# Designing a minibinder for an archaeal molybdopterin converting factor

Target, molybdopterin converting factor from Archaea: MVRVKFFATLRSIAGKREVEIKGVKTVGELLEKLYAEFGEEFKNEIEERRMILVNGKNIDHLNGLDTELSDGDIVSIFPPAGGG

Starting minibinder, 64 residues: NKKKKKKKRIIIFLFRFLIKNPGSAVPTTQEYLQEFTSDDDDDDEMDYLITALAYLLNRVQQQQ

Folding the sequences together gives this model.
Amino acid sequence: MVRVKFFATLRSIAGKREVEIKGVKTVGELLEKLYAEFGEEFKNEIEERRMILVNGKNIDHLNGLDTELSDGDIVSIFPPAGGG
Amino acid sequence: NKKKKKKKRIIIFLFRFLIKNPGSAVPTTQEYLQEFTSDDDDDDEMDYLITALAYLLNRVQQQQ
């Protein structure tokens, strides 16, 4: 089971600060479940641009969407940076 | 709230550390982000500060 933490505008779009997701092996699988649960607005916000940390480390410095997930992992998702 | 004030002070220190010594600050900032992002009771100010810290860390890492 993985804990997913939402930040900034994603908290409003998802309507939650956190959700628990079961049965995922990778960040990519996790995202597919999140898109199914939270819908098109959520997907459109982050599908092409986002920042994702696994236990404080950006997946761009791991294996990207193929980054493996373990039970107890905390995945933090941030929306695209604003114009600032 | 003493815990929030302490967390805010650490975040300000990490901002300065990332600016002054970017490569050296990366591991320390990652450890604190792991701690801060696991916390369940952040208010809006803390949400903003954690988000800003994560973006600055990402920018530093992209430049290395």

The target site combines hydrophobic strand residues (Phe7, Met51, Phe78) with basic ones (Arg3, Lys5, Arg11, Arg17). The binder meets it with helix 2, helix 3 and the loop between them.

All structures and binding effects here are computed, not measured. Each mutant is built on and compared with the current lead, initially the starting design. Residues belong to the binder unless marked as the target's.

## The loop and helix 3

Asp42 hydrogen-bonds through its backbone to target Arg17, while Asp47 bonds to the target Ala8 backbone and salt-bridges target Arg11. What does Asp42Trp + Asp47Trp do?

Prediction: The modelled interaction gets much weaker, and no reliable binding arrangement emerges. Trading negative charge for bulky rings beside two target arginines may be responsible.

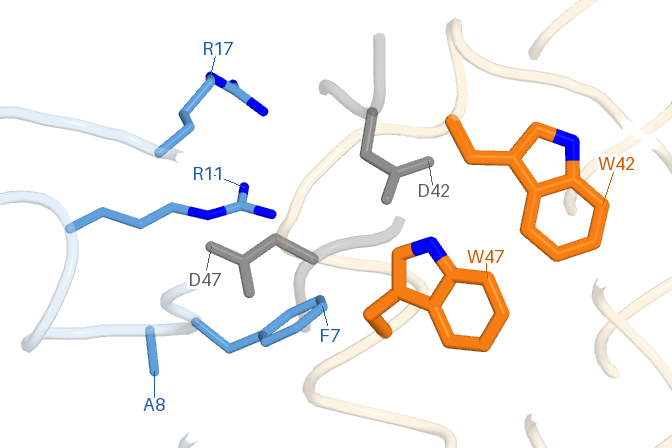
Asp42Trp + Asp47Trp overlaid on the lead's pose near target Phe7, Arg11 and Arg17, with old side chains gray, new ones orange and target residues blue. Dashes in these pictures mark polar contacts in a single prediction; the discussion ignores those that don't recur across predictions.

Thr51 rests on target Phe78, and Ala54 on target Met51 and Phe78. How does Asp47Asn + Thr51Trp + Ala54Trp fare?

Prediction: It underperforms badly in silico and cannot be placed with confidence. Tryptophans may not fit where small residues lie against the target.

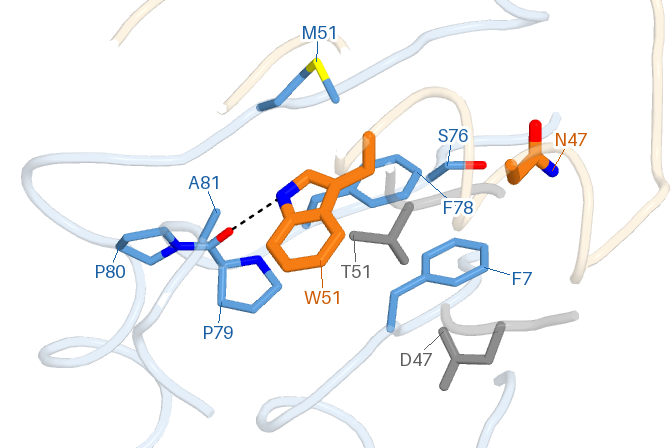
Asp47Asn + Thr51Trp with target Phe7, Met51 and Phe78.

Ser38 makes a backbone hydrogen bond to target Lys5. What follows from Ser38Tyr + Asp42Tyr + Thr51Ile?

Prediction: This mutant is predicted to bind more weakly. Both tyrosines keep their backbone bonds, Tyr38 reaches target Ile74, and Ile51 adds target Phe7 and Pro79. However, Ile50 leaves target Phe7 and Asp47 stops packing against target Arg11, losses that may outweigh the gains.

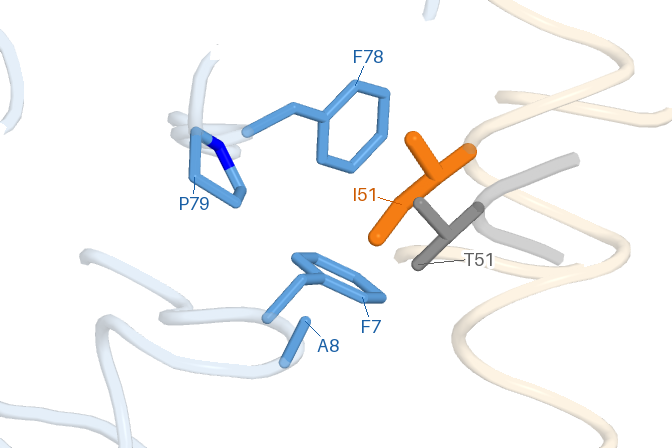
Thr51Ile with target Phe7, Phe78 and Pro79.

## Contacts along both helices

Thr37 lies against target Phe7 and Ser76. Tyr55 touches target Met51, Phe78 and Ala81 and hydrogen-bonds to the target Pro79 backbone. What about Thr37Tyr + Ser38Trp + Tyr55Ile?

Prediction: The predicted effect is strongly negative, leaving the complex uncertain. Isoleucine cannot supply tyrosine's hydrogen bond, and the new rings may crowd helix 2.

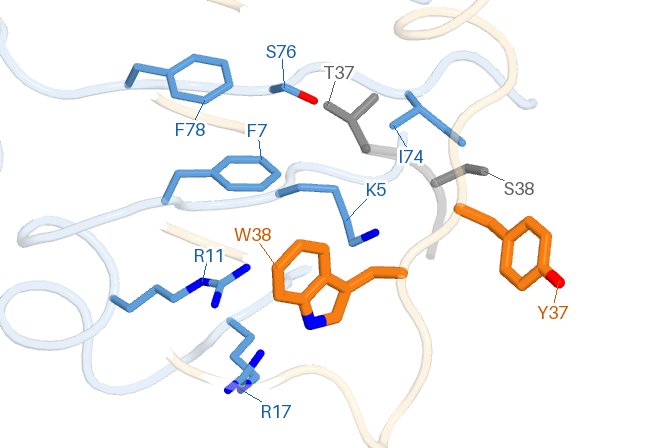
Thr37Tyr + Ser38Trp overlaid on the lead's pose near target Lys5, Phe7 and Ile74.

Gln61 touches target His61, beyond Ala54's hydrophobic contacts. What does Ser38Thr + Ala54Gly + Gln61Ile bring?

Prediction: Much weaker binding is expected, without a trustworthy pose. Glycine removes a packing methyl group and could loosen helix 3, though its role is not isolated.

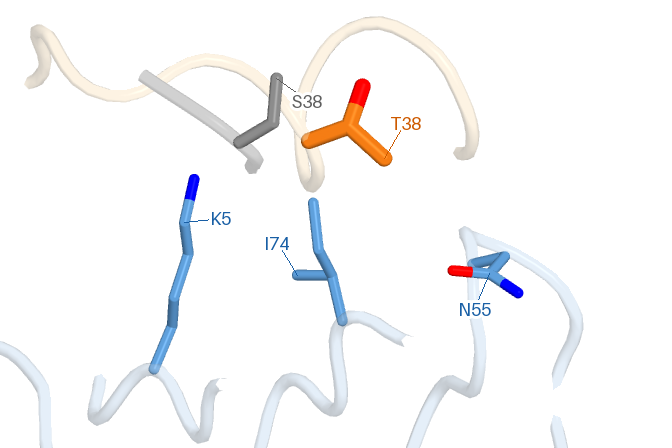
Ser38Thr with target Lys5, Asn55 and Ile74.

Asp43 only grazes target Arg17, the partner of Asp42. How does Asp42Glu + Asp43His + Asp47Thr compare?

Prediction: It falls far behind the current lead in silico, and its placement is unresolved. Less negative charge beside the target arginines could contribute.

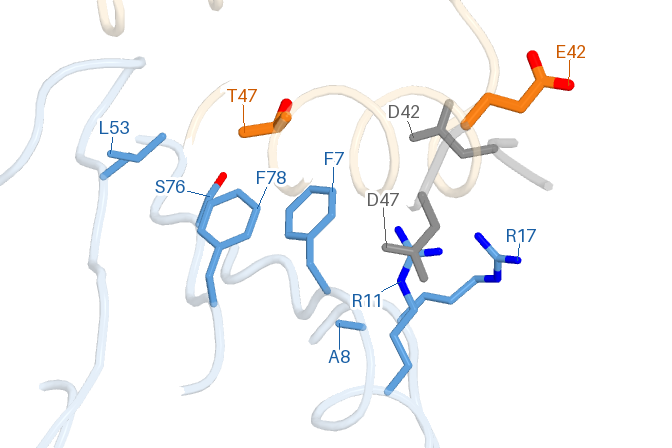
Asp42Glu + Asp47Thr overlaid on the lead's pose near target Ala8, Arg11 and Arg17.

Gln34 leans on target Asn55. What happens with Gln34His + Asp47Trp + Tyr55Met?

Prediction: The modelled interaction weakens sharply, with no dependable structure. Losing the side chains that bond to the backbones of target Ala8 and Pro79 is a plausible cause.

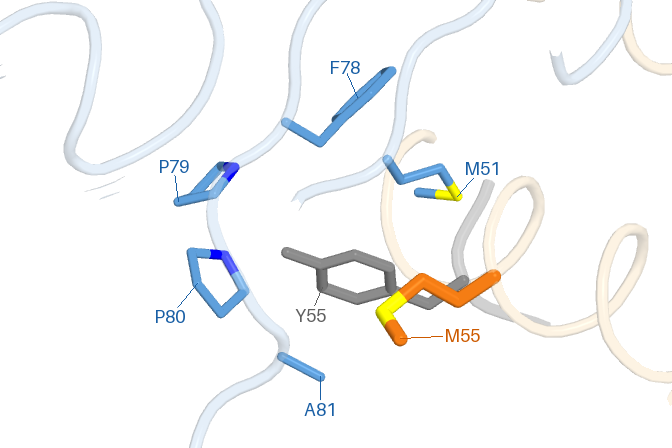
Tyr55Met overlaid on the lead's pose near target Met51, Phe78 and Pro79.

Asp43Pro + Tyr55Val + Gln61Leu replaces residues beside target Arg17, Pro79 and His61, respectively. What is the effect?

Prediction: Binding is predicted to be far weaker, and the geometry is uncertain. Valine lacks tyrosine's reach and hydroxyl, while proline may constrain the loop unfavorably.

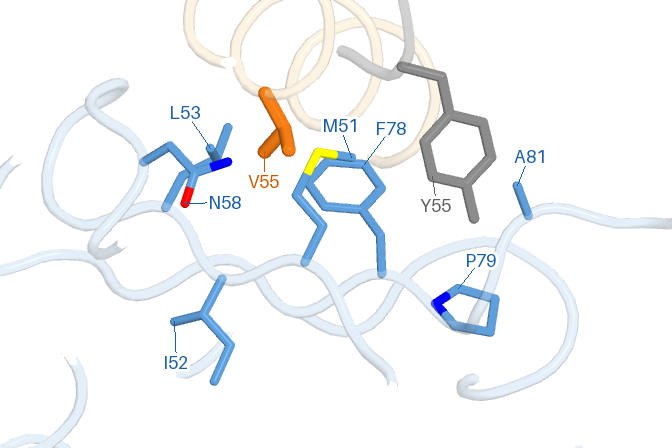
Tyr55Val overlaid on the lead's pose near target Met51, Phe78 and Pro79.

## Around the target's basic residues

Asp39 bonds through its backbone to target Lys5, and Asp47 engages target Ala8 and Arg11. How does Asp39Leu + Asp47Ser perform?

Prediction: It is predicted to bind more tightly and becomes the current lead. Leu39 keeps the backbone bond, and Ser47 keeps the bond to target Ala8. Position 47's salt bridge disappears, but Asp42 now pairs with target Arg11 and Arg17. Serine may preserve the useful hydrogen bond while letting the loop supply the charge.

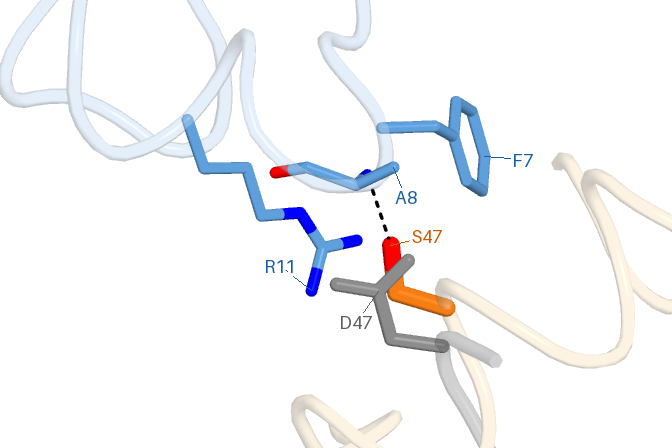
Asp47Ser with target Phe7, Ala8 and Arg11.

Thr37 touches target Phe7 and Ser76, Leu39 bonds to target Lys5, and Asp42 holds both target arginines. What does Thr37Leu + Leu39Ile + Asp42Ile do?

Prediction: The modelled interaction gets stronger, and all three substitutions carry forward. Leu37 and Ile39 retain their positions' contacts. Ile42 settles against target Phe7 and makes a backbone bond to target Arg11, while Asp44 takes over both salt bridges. The gain may come from covering the aromatic ring without sacrificing charge pairing.

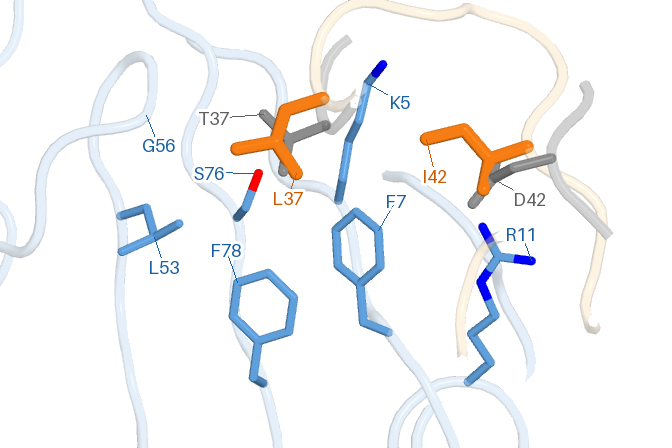
Thr37Leu + Asp42Ile with target Lys5, Phe7, Arg11 and Ser76.

Leu33 skims target Leu53, Ile42 covers target Phe7, and Ser47 bonds to target Ala8. What comes of Leu33Thr + Ile42Trp + Ser47Val?

Prediction: The mutant greatly underperforms in silico, yielding no convincing complex. Valine lacks serine's hydroxyl, and tryptophan may be too large for position 42.

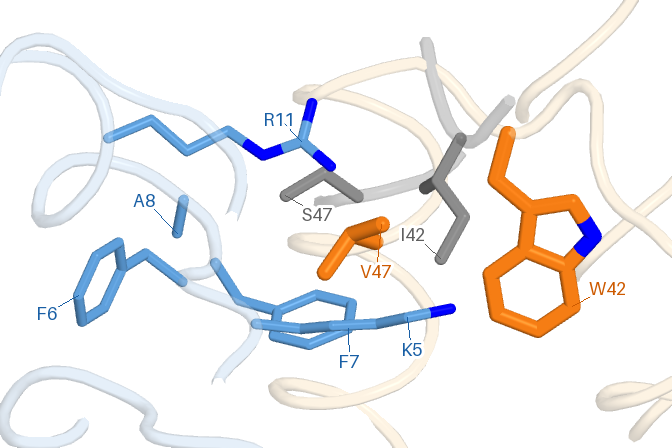
Ile42Trp + Ser47Val overlaid on the lead's pose near target Phe7, Ala8 and Arg11.

## Helix 2 and the target's strands

Leu37 contacts target Lys5, Phe7 and Ser76, whereas Ser38 only brushes target Lys5 and Ile74. How does Leu37Met + Ser38Ala fare?

Prediction: The predicted effect is negative. Met37 exchanges target Ser76 for target Phe78, and Ala38 remains peripheral. Flexible methionine may fit this spot less well than leucine.

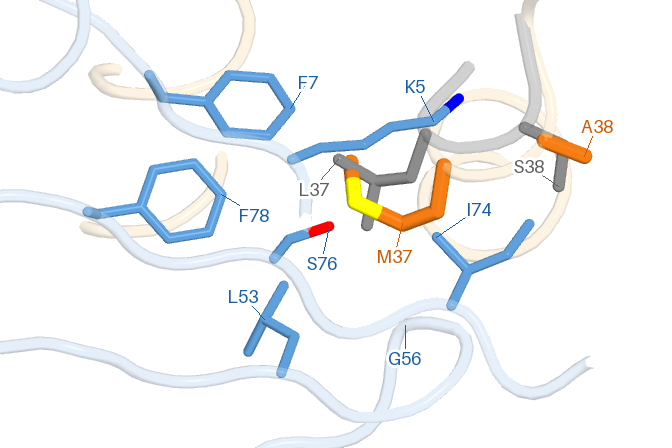
Leu37Met + Ser38Ala with target Phe7, Ile74, Ser76 and Phe78.

Leu37 sits on target Phe7, and Asp44 pairs with target Arg11 and Arg17. What about Leu37Glu + Asp44Lys?

Prediction: Computed binding is much weaker, with no settled pose. Glutamate probably suits the aromatic surface poorly, and lysine could repel the arginines.

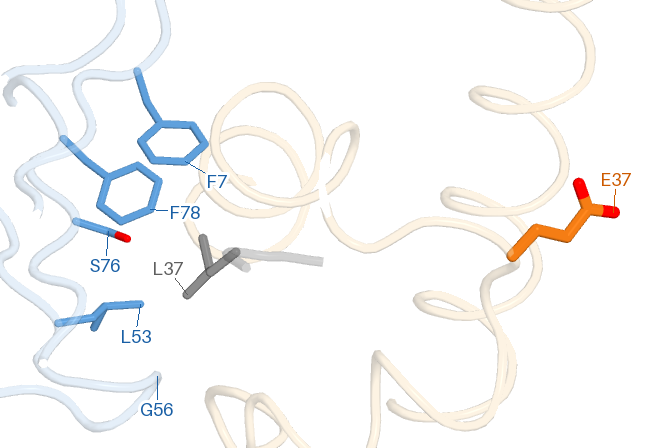
Leu37Glu overlaid on the lead's pose near target Phe7, Ser76 and Phe78.

Gln34 meets target Asn55, and Asp41 hardly reaches target Arg17. What does Gln34Lys + Leu37Val + Asp41Pro change?

Prediction: The modelled interaction gets far weaker, and the binder's position is unclear. Valine's shorter reach or proline's rigidity might contribute.

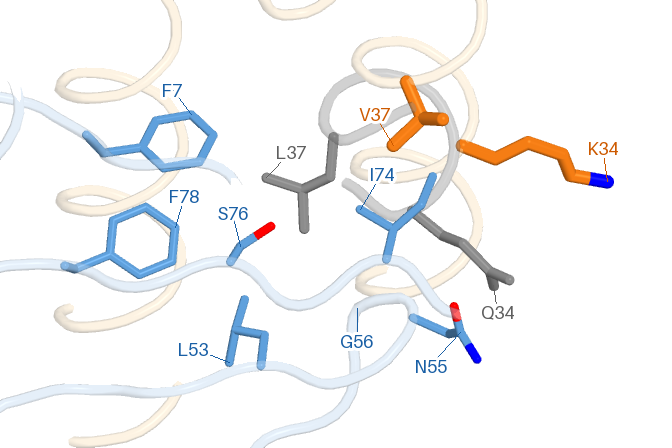
Gln34Lys + Leu37Val overlaid on the lead's pose near target Phe7, Asn55 and Ser76.

Leu33 has only glancing contact with target Leu53, and Ile39 makes a backbone bond to target Lys5. How does Leu33Tyr + Ile39Gln compare?

Prediction: It is predicted to bind much more weakly. Tyr33 now rests against target Leu53 and Gln39 keeps the backbone bond, but Gln30 loses its hydrogen bond to the target Gly56 backbone. The larger ring may displace helix 2.

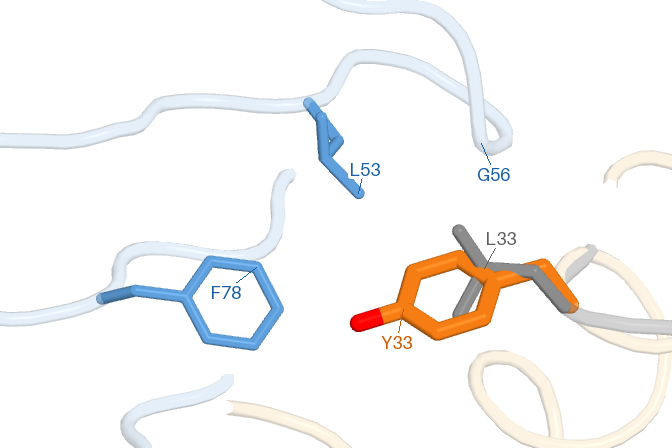
Leu33Tyr with target Leu53, Gly56 and Phe78.

## Across the binding face

Ile11, in helix 1, has no lasting target contact. Ser38 is marginal, and Ile39 bonds to target Lys5. What results from Ile11Ala + Ser38Ala + Ile39Asp?

Prediction: It outperforms the current lead in silico and replaces it. Contacts at these positions are unchanged, and Gln34 leaves target Asn55, so the contacts do not explain the gain.

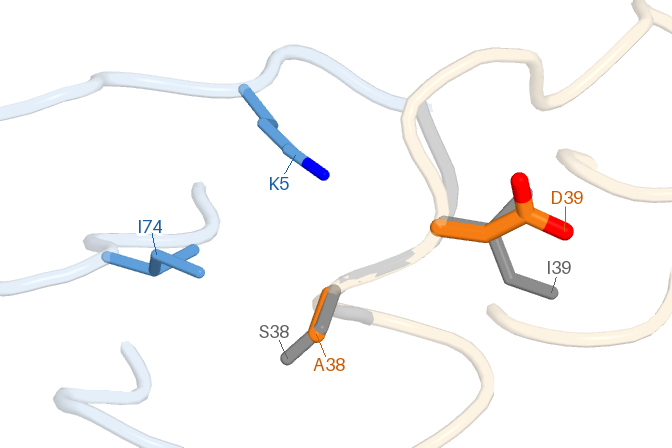
Ser38Ala + Ile39Asp with target Lys5 and Ile74.

Leu37 lies on target Phe7, while Ser47 and Tyr55 bond to the backbones of target Ala8 and Pro79. What does Leu37Ile + Ser47Leu + Tyr55Ser do?

Prediction: The predicted effect is large and negative. Ile37 keeps leucine's contacts. Leu47 touches target Phe7 and Arg11 but loses the hydrogen bond, and Ser55 merely grazes target Met51. Ile42 and Asp44 also lose their bonds to target Arg11. These losses probably outweigh gains such as Asp40's salt bridge to target Lys5.

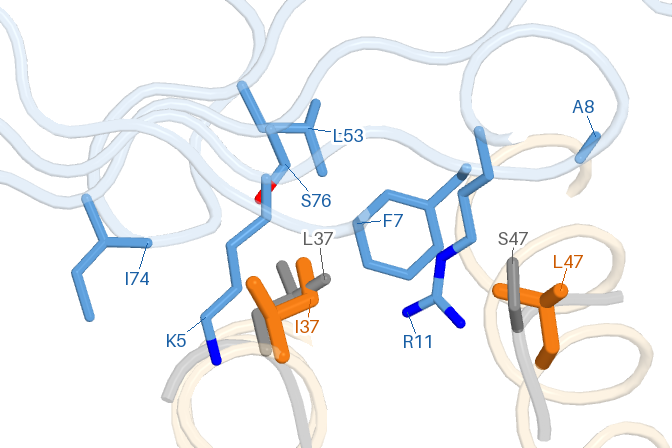
Leu37Ile + Ser47Leu with target Phe7, Ala8, Arg11 and Ser76.

## The whole interface

The best design carries Ile11Ala + Thr37Leu + Ser38Ala + Asp42Ile + Asp47Ser, with position 39 back at aspartate. It is predicted to bind far more tightly than the start, with a confidently modelled interface.

Final sequence: NKKKKKKKRIAIFLFRFLIKNPGSAVPTTQEYLQEFLADDDIDDEMSYLITALAYLLNRVQQQQ

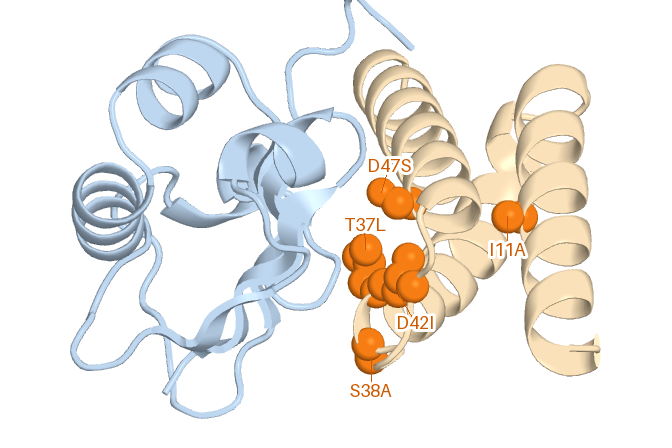
The final complex, with the target pale blue, the binder pale orange and side chains that differ from the start as orange spheres.

Because substitutions always came in groups, individual preferences are inferences. The predictions favor medium-sized aliphatic residues, Leu37 and Ile42, against target Phe7, with Ile50, Thr51 and Ala54 covering target Phe78. They also favor side chains that hydrogen-bond to the target backbone: Gln30, a small Ser47 and a long, aromatic Tyr55. Acidic Asp40 complements target Arg3, and Asp44 complements target Arg11 and Arg17. Position 39 works through its backbone and accepts several side chains.

The predictions argue against replacing Tyr55, putting charge at 37 or positive charge at 44, using branched or bulky residues at 47, and adding large rings at 33, 37, 38, 42, 51 or 54.